The binder covered a patch on a cupin from Nocardia that consisted almost entirely of loops. Prolines, leucines and isoleucines made much of this surface nonpolar, with backbone groups between them available for hydrogen bonds. Every structure and outcome described here was computed, so statements about binding are forecasts that were not measured.

Target sequence: MTTNDDGGIEHALASALTKMAMPVVDARRLLGACSPFRDVEGRSPGSGTTVVGLPDDTAWEAPPGHPPGTFETVPILGSFLKPGFYVCYARWFPGWMSTPHSYLTDRQAIVVSGTWSVGAGTRIDLASTLPMTQGQYVIRKAGTPHYDGSLPDATEPAVFILFGYGPAIPILVDPTRPPYVQL

Starting binder sequence: SESEEKLKRLKEEALKRQKELLEAFDNFEKAKDNDSPKVKELYKKFLEAADAYSEVRKELTKALQEKAKQ

Folding the sequences together gives this model.
Amino acid sequence: MTTNDDGGIEHALASALTKMAMPVVDARRLLGACSPFRDVEGRSPGSGTTVVGLPDDTAWEAPPGHPPGTFETVPILGSFLKPGFYVCYARWFPGWMSTPHSYLTDRQAIVVSGTWSVGAGTRIDLASTLPMTQGQYVIRKAGTPHYDGSLPDATEPAVFILFGYGPAIPILVDPTRPPYVQL
Amino acid sequence: SESEEKLKRLKEEALKRQKELLEAFDNFEKAKDNDSPKVKELYKKFLEAADAYSEVRKELTKALQEKAKQ
């Protein structure tokens, strides 16, 4: 069991979840206001509702600093760009990878489809990446340098669910370069 | 040239803003660990530093994309 500052990050997550759950009506209003489910034309579900479905093709957007067709996300709950708990779909297109970076908060992921190639450390080494597939998970502890993406020979995007406590701002190993690289 | 000087400025600013962001987060974490009454204020300063860094990163990436077209 690690003895690092996990208490700080996990405390912030627990506090956010407590605020969202209390009272139930208030938490539901906050979640509904932030969720892009169902009506991808910008309408979030209202409080007191249950939303089901998948985003359509128009819901995918590149986060700031990424061109379209590289790394794209769809918010499910909250936003990884803002404070608070978030859940989103994310995808890397074949041949694109993040440059080495870390986050200030923990970030978790579960692979939905395709092959997500994940690496550890401050320098990309494709031969040492792990090919993660459906159902497999990755936990990125705060402060740990890593990189991830989809190799050029992949036949479909790597799709995964990301969740944690935002803002999830990448701390780049080399902040003078883009947050992505084409392989 | 003007585009190369802009790129140099943006790279320098990105380095500065990332350092400032890391310092702001460290200040917040220390305040949280010590139950300081300044925790909320320091978290707000962290978020402001994060916004400033994100803006520089967006501008730098745009400038790097334009250079790659040349």

The binder had two helices. On the first, K11, L15, Q18 and L22 ran along target I171, P175 and T176, while F25 reached target L104. The second stretched from F46 and L47, beside target P167, to Q65, beside target Y180. Each candidate was built on the best design so far, called the template, and compared with it. All substitutions were in the binder.

## Candidate 1: K32R

K32R made no appreciable difference to predicted binding. Neither lysine nor arginine at this position on the first helix kept in contact with the target, and the positive charge was conserved, which probably explains the tie. Elsewhere, binder K58 settled against target P64. The starting design remained the template.

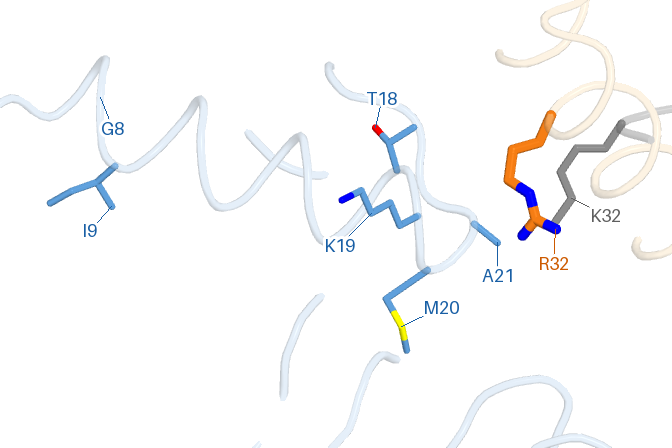
K32R is shown with target G8, I9 and T18 to A21, with the old side chain in gray, the new one in orange and target residues in blue. Each close-up shows one of several predicted models, with close polar atoms joined by dashes; a bond that most other predictions lack is treated as absent in the text.

## Candidate 2: L15Y/Q18D/L21F/L64I

With L15Y/Q18D/L21F/L64I, the design was expected to be a much weaker binder. It could not be placed reliably on the target, so its new contacts were unknown. In the template, L15 lay against target P175 and T176, L21 grazed target I169 and I171, and L64 met target R177 and P178. Q18 hydrogen-bonded to the backbone of target L172. Aspartate is shorter and lacks glutamine's amide donor, so it may have lost that bond, though any of the substitutions could have contributed. None was kept.

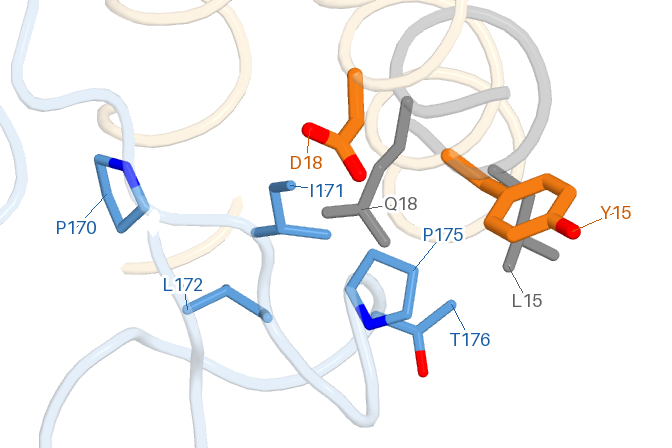
Q18D and L15Y are shown with target P170, I171, L172, P175 and T176.

## Candidate 3: Q18L/A50V/L64K

Q18L/A50V/L64K was also expected to be a far weaker binder, and was discarded. Again there was no trustworthy model of the complex. A leucine side chain could not have made Q18's hydrogen bond to target L172. Valine added bulk where A50 sat against target I169, and lysine brought positive charge to a position beside target R177. Each was a plausible cost, but their effects could not be separated.

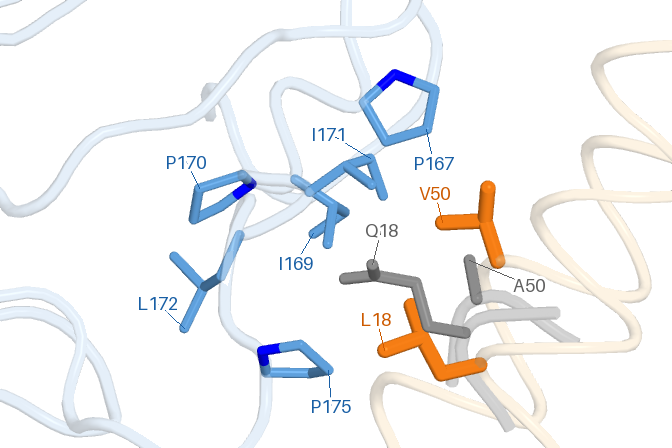
Q18L and A50V are shown with target P167, I169 to L172 and P175.

## Candidate 4: T61N

T61N gave a design that was expected to be a stronger binder. Late in the second helix, threonine had rested against target G65 and Y180. Asparagine stayed against G65, hydrogen-bonded to its backbone and touched target P179. Binder Q65 also gained a hydrogen bond to that glycine's backbone, while binder R57 lost its contact with target L172.

Glycine has no side chain to shield its backbone, and asparagine's amide can both donate and accept hydrogen bonds. That pairing was a likely source of the gain. This candidate became the template.

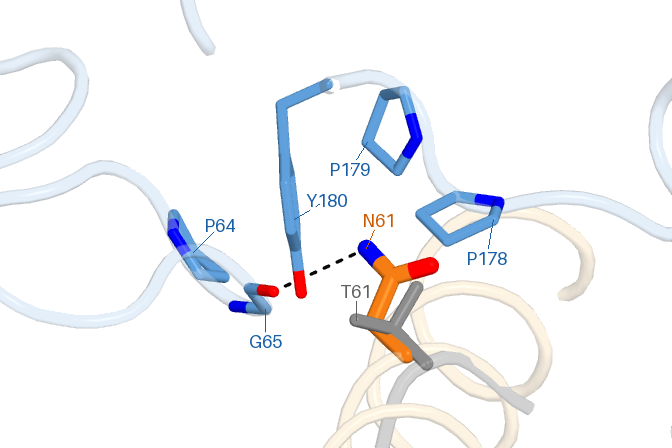
T61N is shown with target P64, G65, P178, P179 and Y180.

## Candidate 5: L47V/A50E/R57N/K58E

A much weaker binder was expected from L47V/A50E/R57N/K58E, and the template was unchanged. The complex was too uncertain to reveal new contacts. Previously, L47 had covered target P83 and P167, A50 had skimmed target I169, K58 had leaned on target P64, and R57 had hydrogen-bonded to the backbone of target P175 and R177. Shorter side chains at 47 and 57 may have fallen short of these partners, while the glutamates put charge near nonpolar groups.

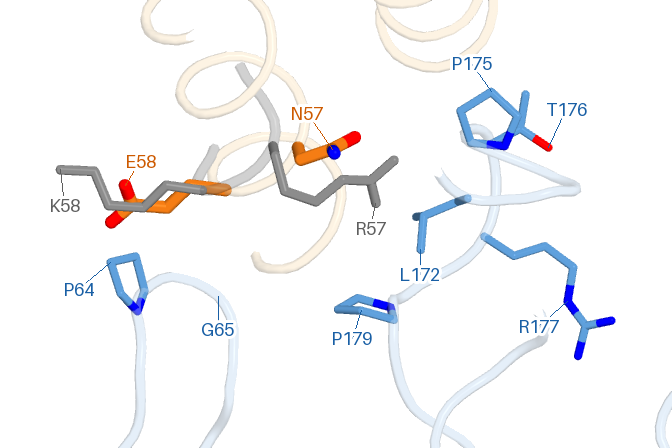
R57N and K58E are shown with target P64, G65, L172, P175 to R177 and P179.

## Candidate 6: L15V/F46Y/S54Y/L64F

The combination L15V/F46Y/S54Y/L64F was expected to be a stronger binder, and it became the template. Serine 54 had made no lasting contact, whereas tyrosine reached target L81 and I169. F64 kept leucine's partners, target R177 and P178, and offered them a flat ring. Y46 retained target P167 but eased away from target L104, which binder L21 now touched.

There were losses too. V15 only brushed target P175 and T176, binder L60 left T176, and binder Q65 lost its hydrogen bond to target Y180. The added nonpolar coverage at 54 was a reasonable explanation for the net gain, but it was never tested alone.

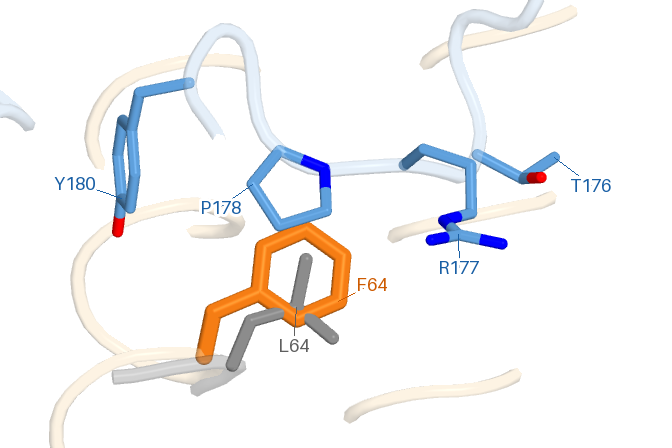
L64F is shown with target T176, R177, P178 and Y180.

## Candidate 7: K11N

K11N was expected to make the design a weaker binder, so lysine stayed. On the first helix, K11 had lain against target T176. Asparagine kept that contact and added a hydrogen bond to its backbone. Other contacts shifted: binder L21 left target L104, N61 traded target P179 for H66, Y46 reached target I169, and Q65 regained its bond to target Y180. These mixed changes did not clearly explain the result. An extra hydrogen bond was evidently no guarantee of better predicted binding.

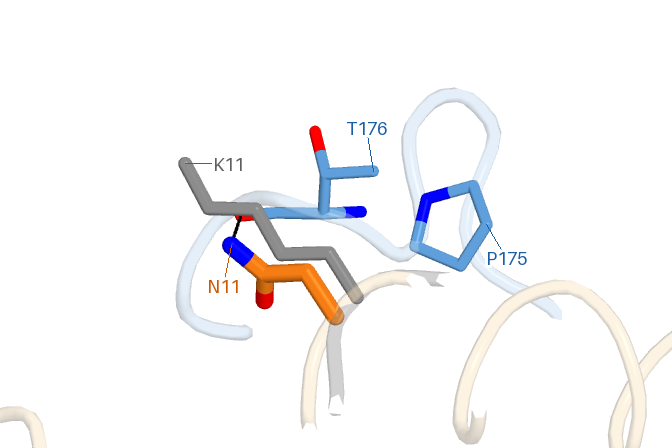
K11N is shown with target P175 and T176.

## Candidate 8: L21Y/F25V/L47R

L21Y/F25V/L47R was set aside because it was expected to be a considerably weaker binder. Y21 still touched target L104 and I171, and V25 still reached L104, although valine offered less surface than phenylalanine. R47 kept target P83 but lost P167. Binder V15 and L22 gained contact with target P175 and L104, respectively. Poorer coverage of L104 and a charge beside the prolines may both have counted against this candidate.

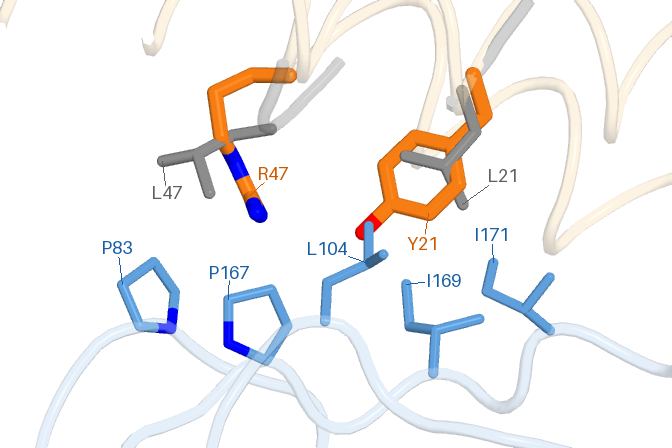
L21Y and L47R are shown with target P83, L104, P167, I169 and I171.

## Candidate 9: L47Y/Y54R/R57L/F64P

For L47Y/Y54R/R57L/F64P, the expectation was a far weaker binder, and the template stood. Y47 touched target P83 but no longer P167. R54 gave up target I169, while reaching target P64 and hydrogen-bonding to the backbone of target L81. L57 could not reproduce arginine's bonds to target P175 and R177. Proline at binder position 64 lost phenylalanine's contacts with target R177 and P178, and may also have distorted the helix, since proline lacks a backbone NH. Together, these losses probably outweighed the new contacts.

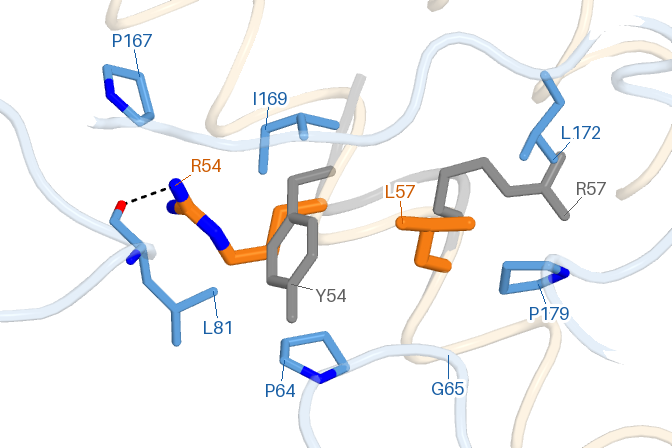
Y54R and R57L are shown with target P64, G65, L81, P167, I169, L172 and P179.

## Candidate 10: E23D/K58V/Q65L

E23D/K58V/Q65L produced what was expected to be a stronger binder, and all three substitutions were carried forward. Position 23 stayed clear of the target. V58 took over lysine's contact with target P64, using a compact, uncharged side chain. Binder L65 gave up glutamine's hydrogen bond to target G65 and lay against that glycine and target P67. Nonpolar side chains plausibly suited this proline-rich loop, although no single substitution could be credited.

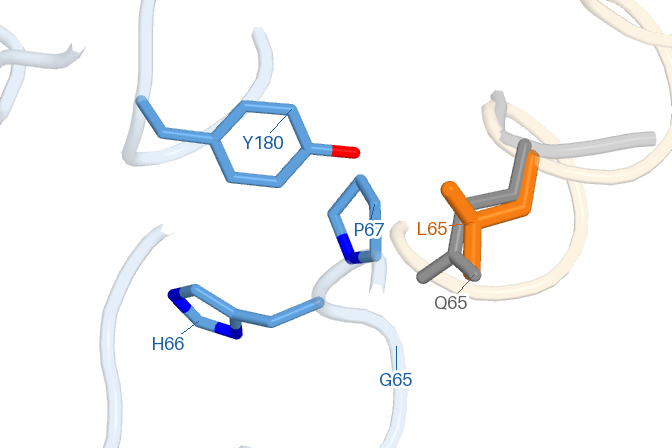
Q65L is shown with target G65, H66, P67 and Y180.

## Candidate 11: A14P/Q18M/F25M/R57Y

A14P/Q18M/F25M/R57Y was expected to be a much weaker binder and was dropped. M18 stayed near target I171, L172 and P175 but lost the hydrogen bond to L172. Y57 touched target L172 and P179 without arginine's backbone bonds. M25 retained target L104, and P14, like alanine, only grazed target P175. Binder Y53 gained a bond to the backbone of target P170, but L21 and L22 both left target I171. Lost hydrogen bonds and a proline within the first helix were likely liabilities.

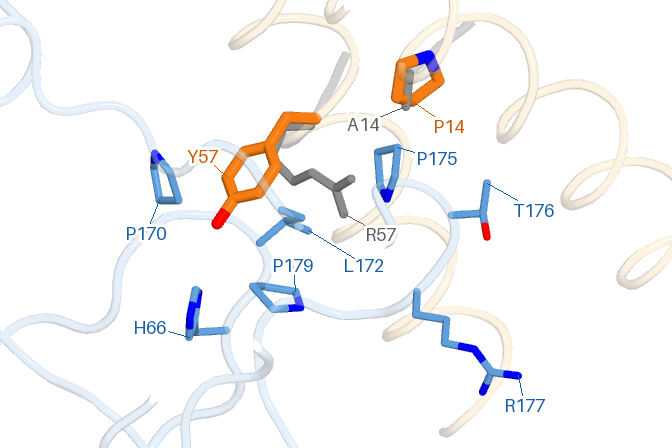
R57Y and A14P are shown with target H66, P170, L172, P175 to R177 and P179.

## Candidate 12: L65I

With L65I, the design was expected to be about as strong a binder as the template, which kept its leucine. Isoleucine preserved the contacts with target G65 and P67 and added H66. The site appeared to accept either shape of aliphatic side chain.

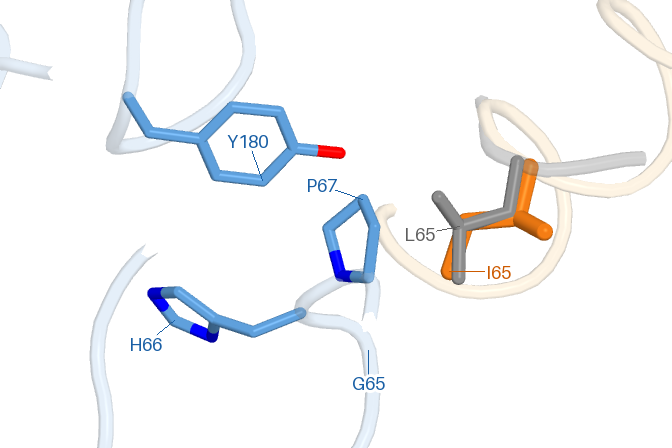
L65I is shown with target G65, H66, P67 and Y180.

## Candidate 13: Q18E/L47E/A50V/V58L

A far weaker binder was the expected result of Q18E/L47E/A50V/V58L, so it went no further. E18 retained glutamine's contacts, including the hydrogen bond to target L172. E47 lost target P167 and scarcely reached P83, V50 shifted from P167 to target I169, and L58 left target P64. Binder L21 and L65 also slipped from target L104 and G65, respectively. Thinner nonpolar coverage, along with the cost of partly burying glutamates, could explain the decline.

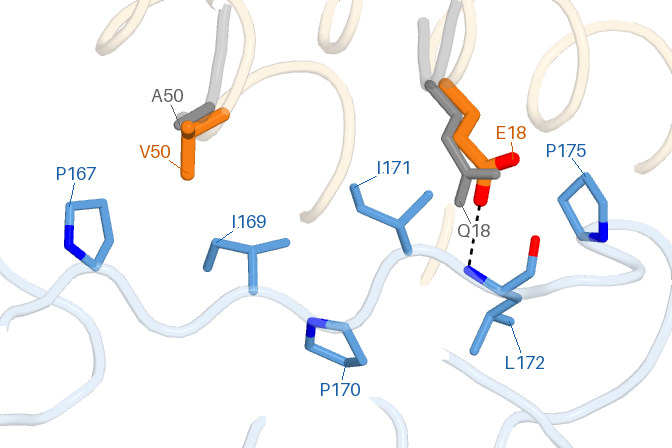
Q18E and A50V are shown with target P167, I169 to L172 and P175.

## Candidate 14: K11I/F25S/L60F/K62A

K11I/F25S/L60F/K62A was expected to be a substantially weaker binder and was not adopted. I11 still met target T176, S25 still met target L104, and position 62 remained at the fringe. L60 had only skimmed target P175, whereas F60 spread across target T176, R177 and P178 as binder F64 lost R177. The two rings may have competed for space, and small, polar serine was probably a poor cover for L104.

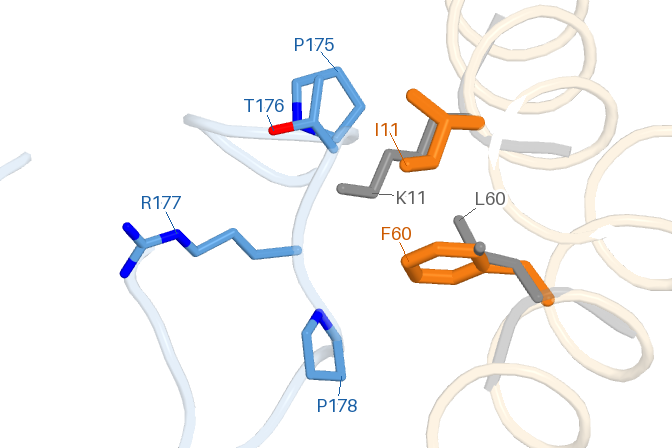
L60F and K11I are shown with target P175, T176, R177 and P178.

## Candidate 15: L22M/D51Y/L65I

L22M/D51Y/L65I left the expected binding strength essentially unchanged, and the template was retained. M22 kept leucine's contact with target I171, and I65 again added target H66. Y51 hydrogen-bonded to the backbone of target L81, a residue that aspartate had only brushed. The contacts did not show why these additions brought no net gain.

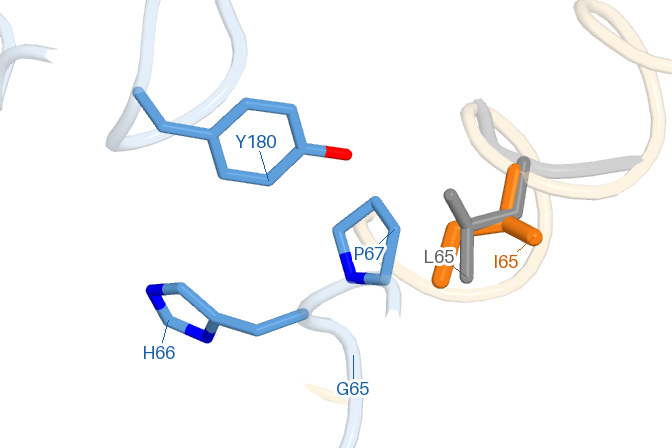
L65I is shown with target G65, H66, P67 and Y180.

## The resulting design

Candidate 10 was the best overall, carrying L15V/E23D/F46Y/S54Y/K58V/T61N/L64F/Q65L. It was expected to be a much stronger binder than the starting design, and its interface was modelled with confidence.

Final binder sequence: SESEEKLKRLKEEAVKRQKELLDAFDNFEKAKDNDSPKVKELYKKYLEAADAYYEVRVELNKAFLEKAKQ

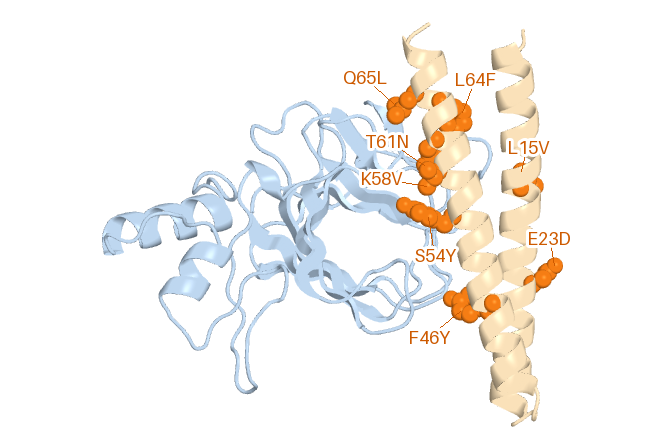
The whole final complex is shown with the target in pale blue, the binder in pale orange and the side chains that differ from the start as orange spheres.

## What the target favored

The predictions favored broad nonpolar coverage of the target's loops. The best design placed L21, F25 and Y46 on target L104, L21 and L22 on target I171, L47 on target P83 and P167, and Y54 on target L81 and I169. Further along, F64 covered target R177 and P178, V58 met target P64, and leucine or isoleucine at 65 suited target P67.

Among polar residues, they favored Q18 bonding to the backbone of target L172, R57 bonding to that of target P175 and R177, and K11 beside target T176. Asparagine at 61, next to target G65, was the only gain isolated by a single substitution, although its hydrogen bond did not persist in the final model.

Every candidate that replaced Q18, F25, L47, A50 or R57 was predicted to bind far more weakly, though always with other substitutions present. With that caution, the predictions favored keeping those residues and avoiding prolines within the helices, charges against the nonpolar patches, and hydrogen bonds gained at the expense of existing packing.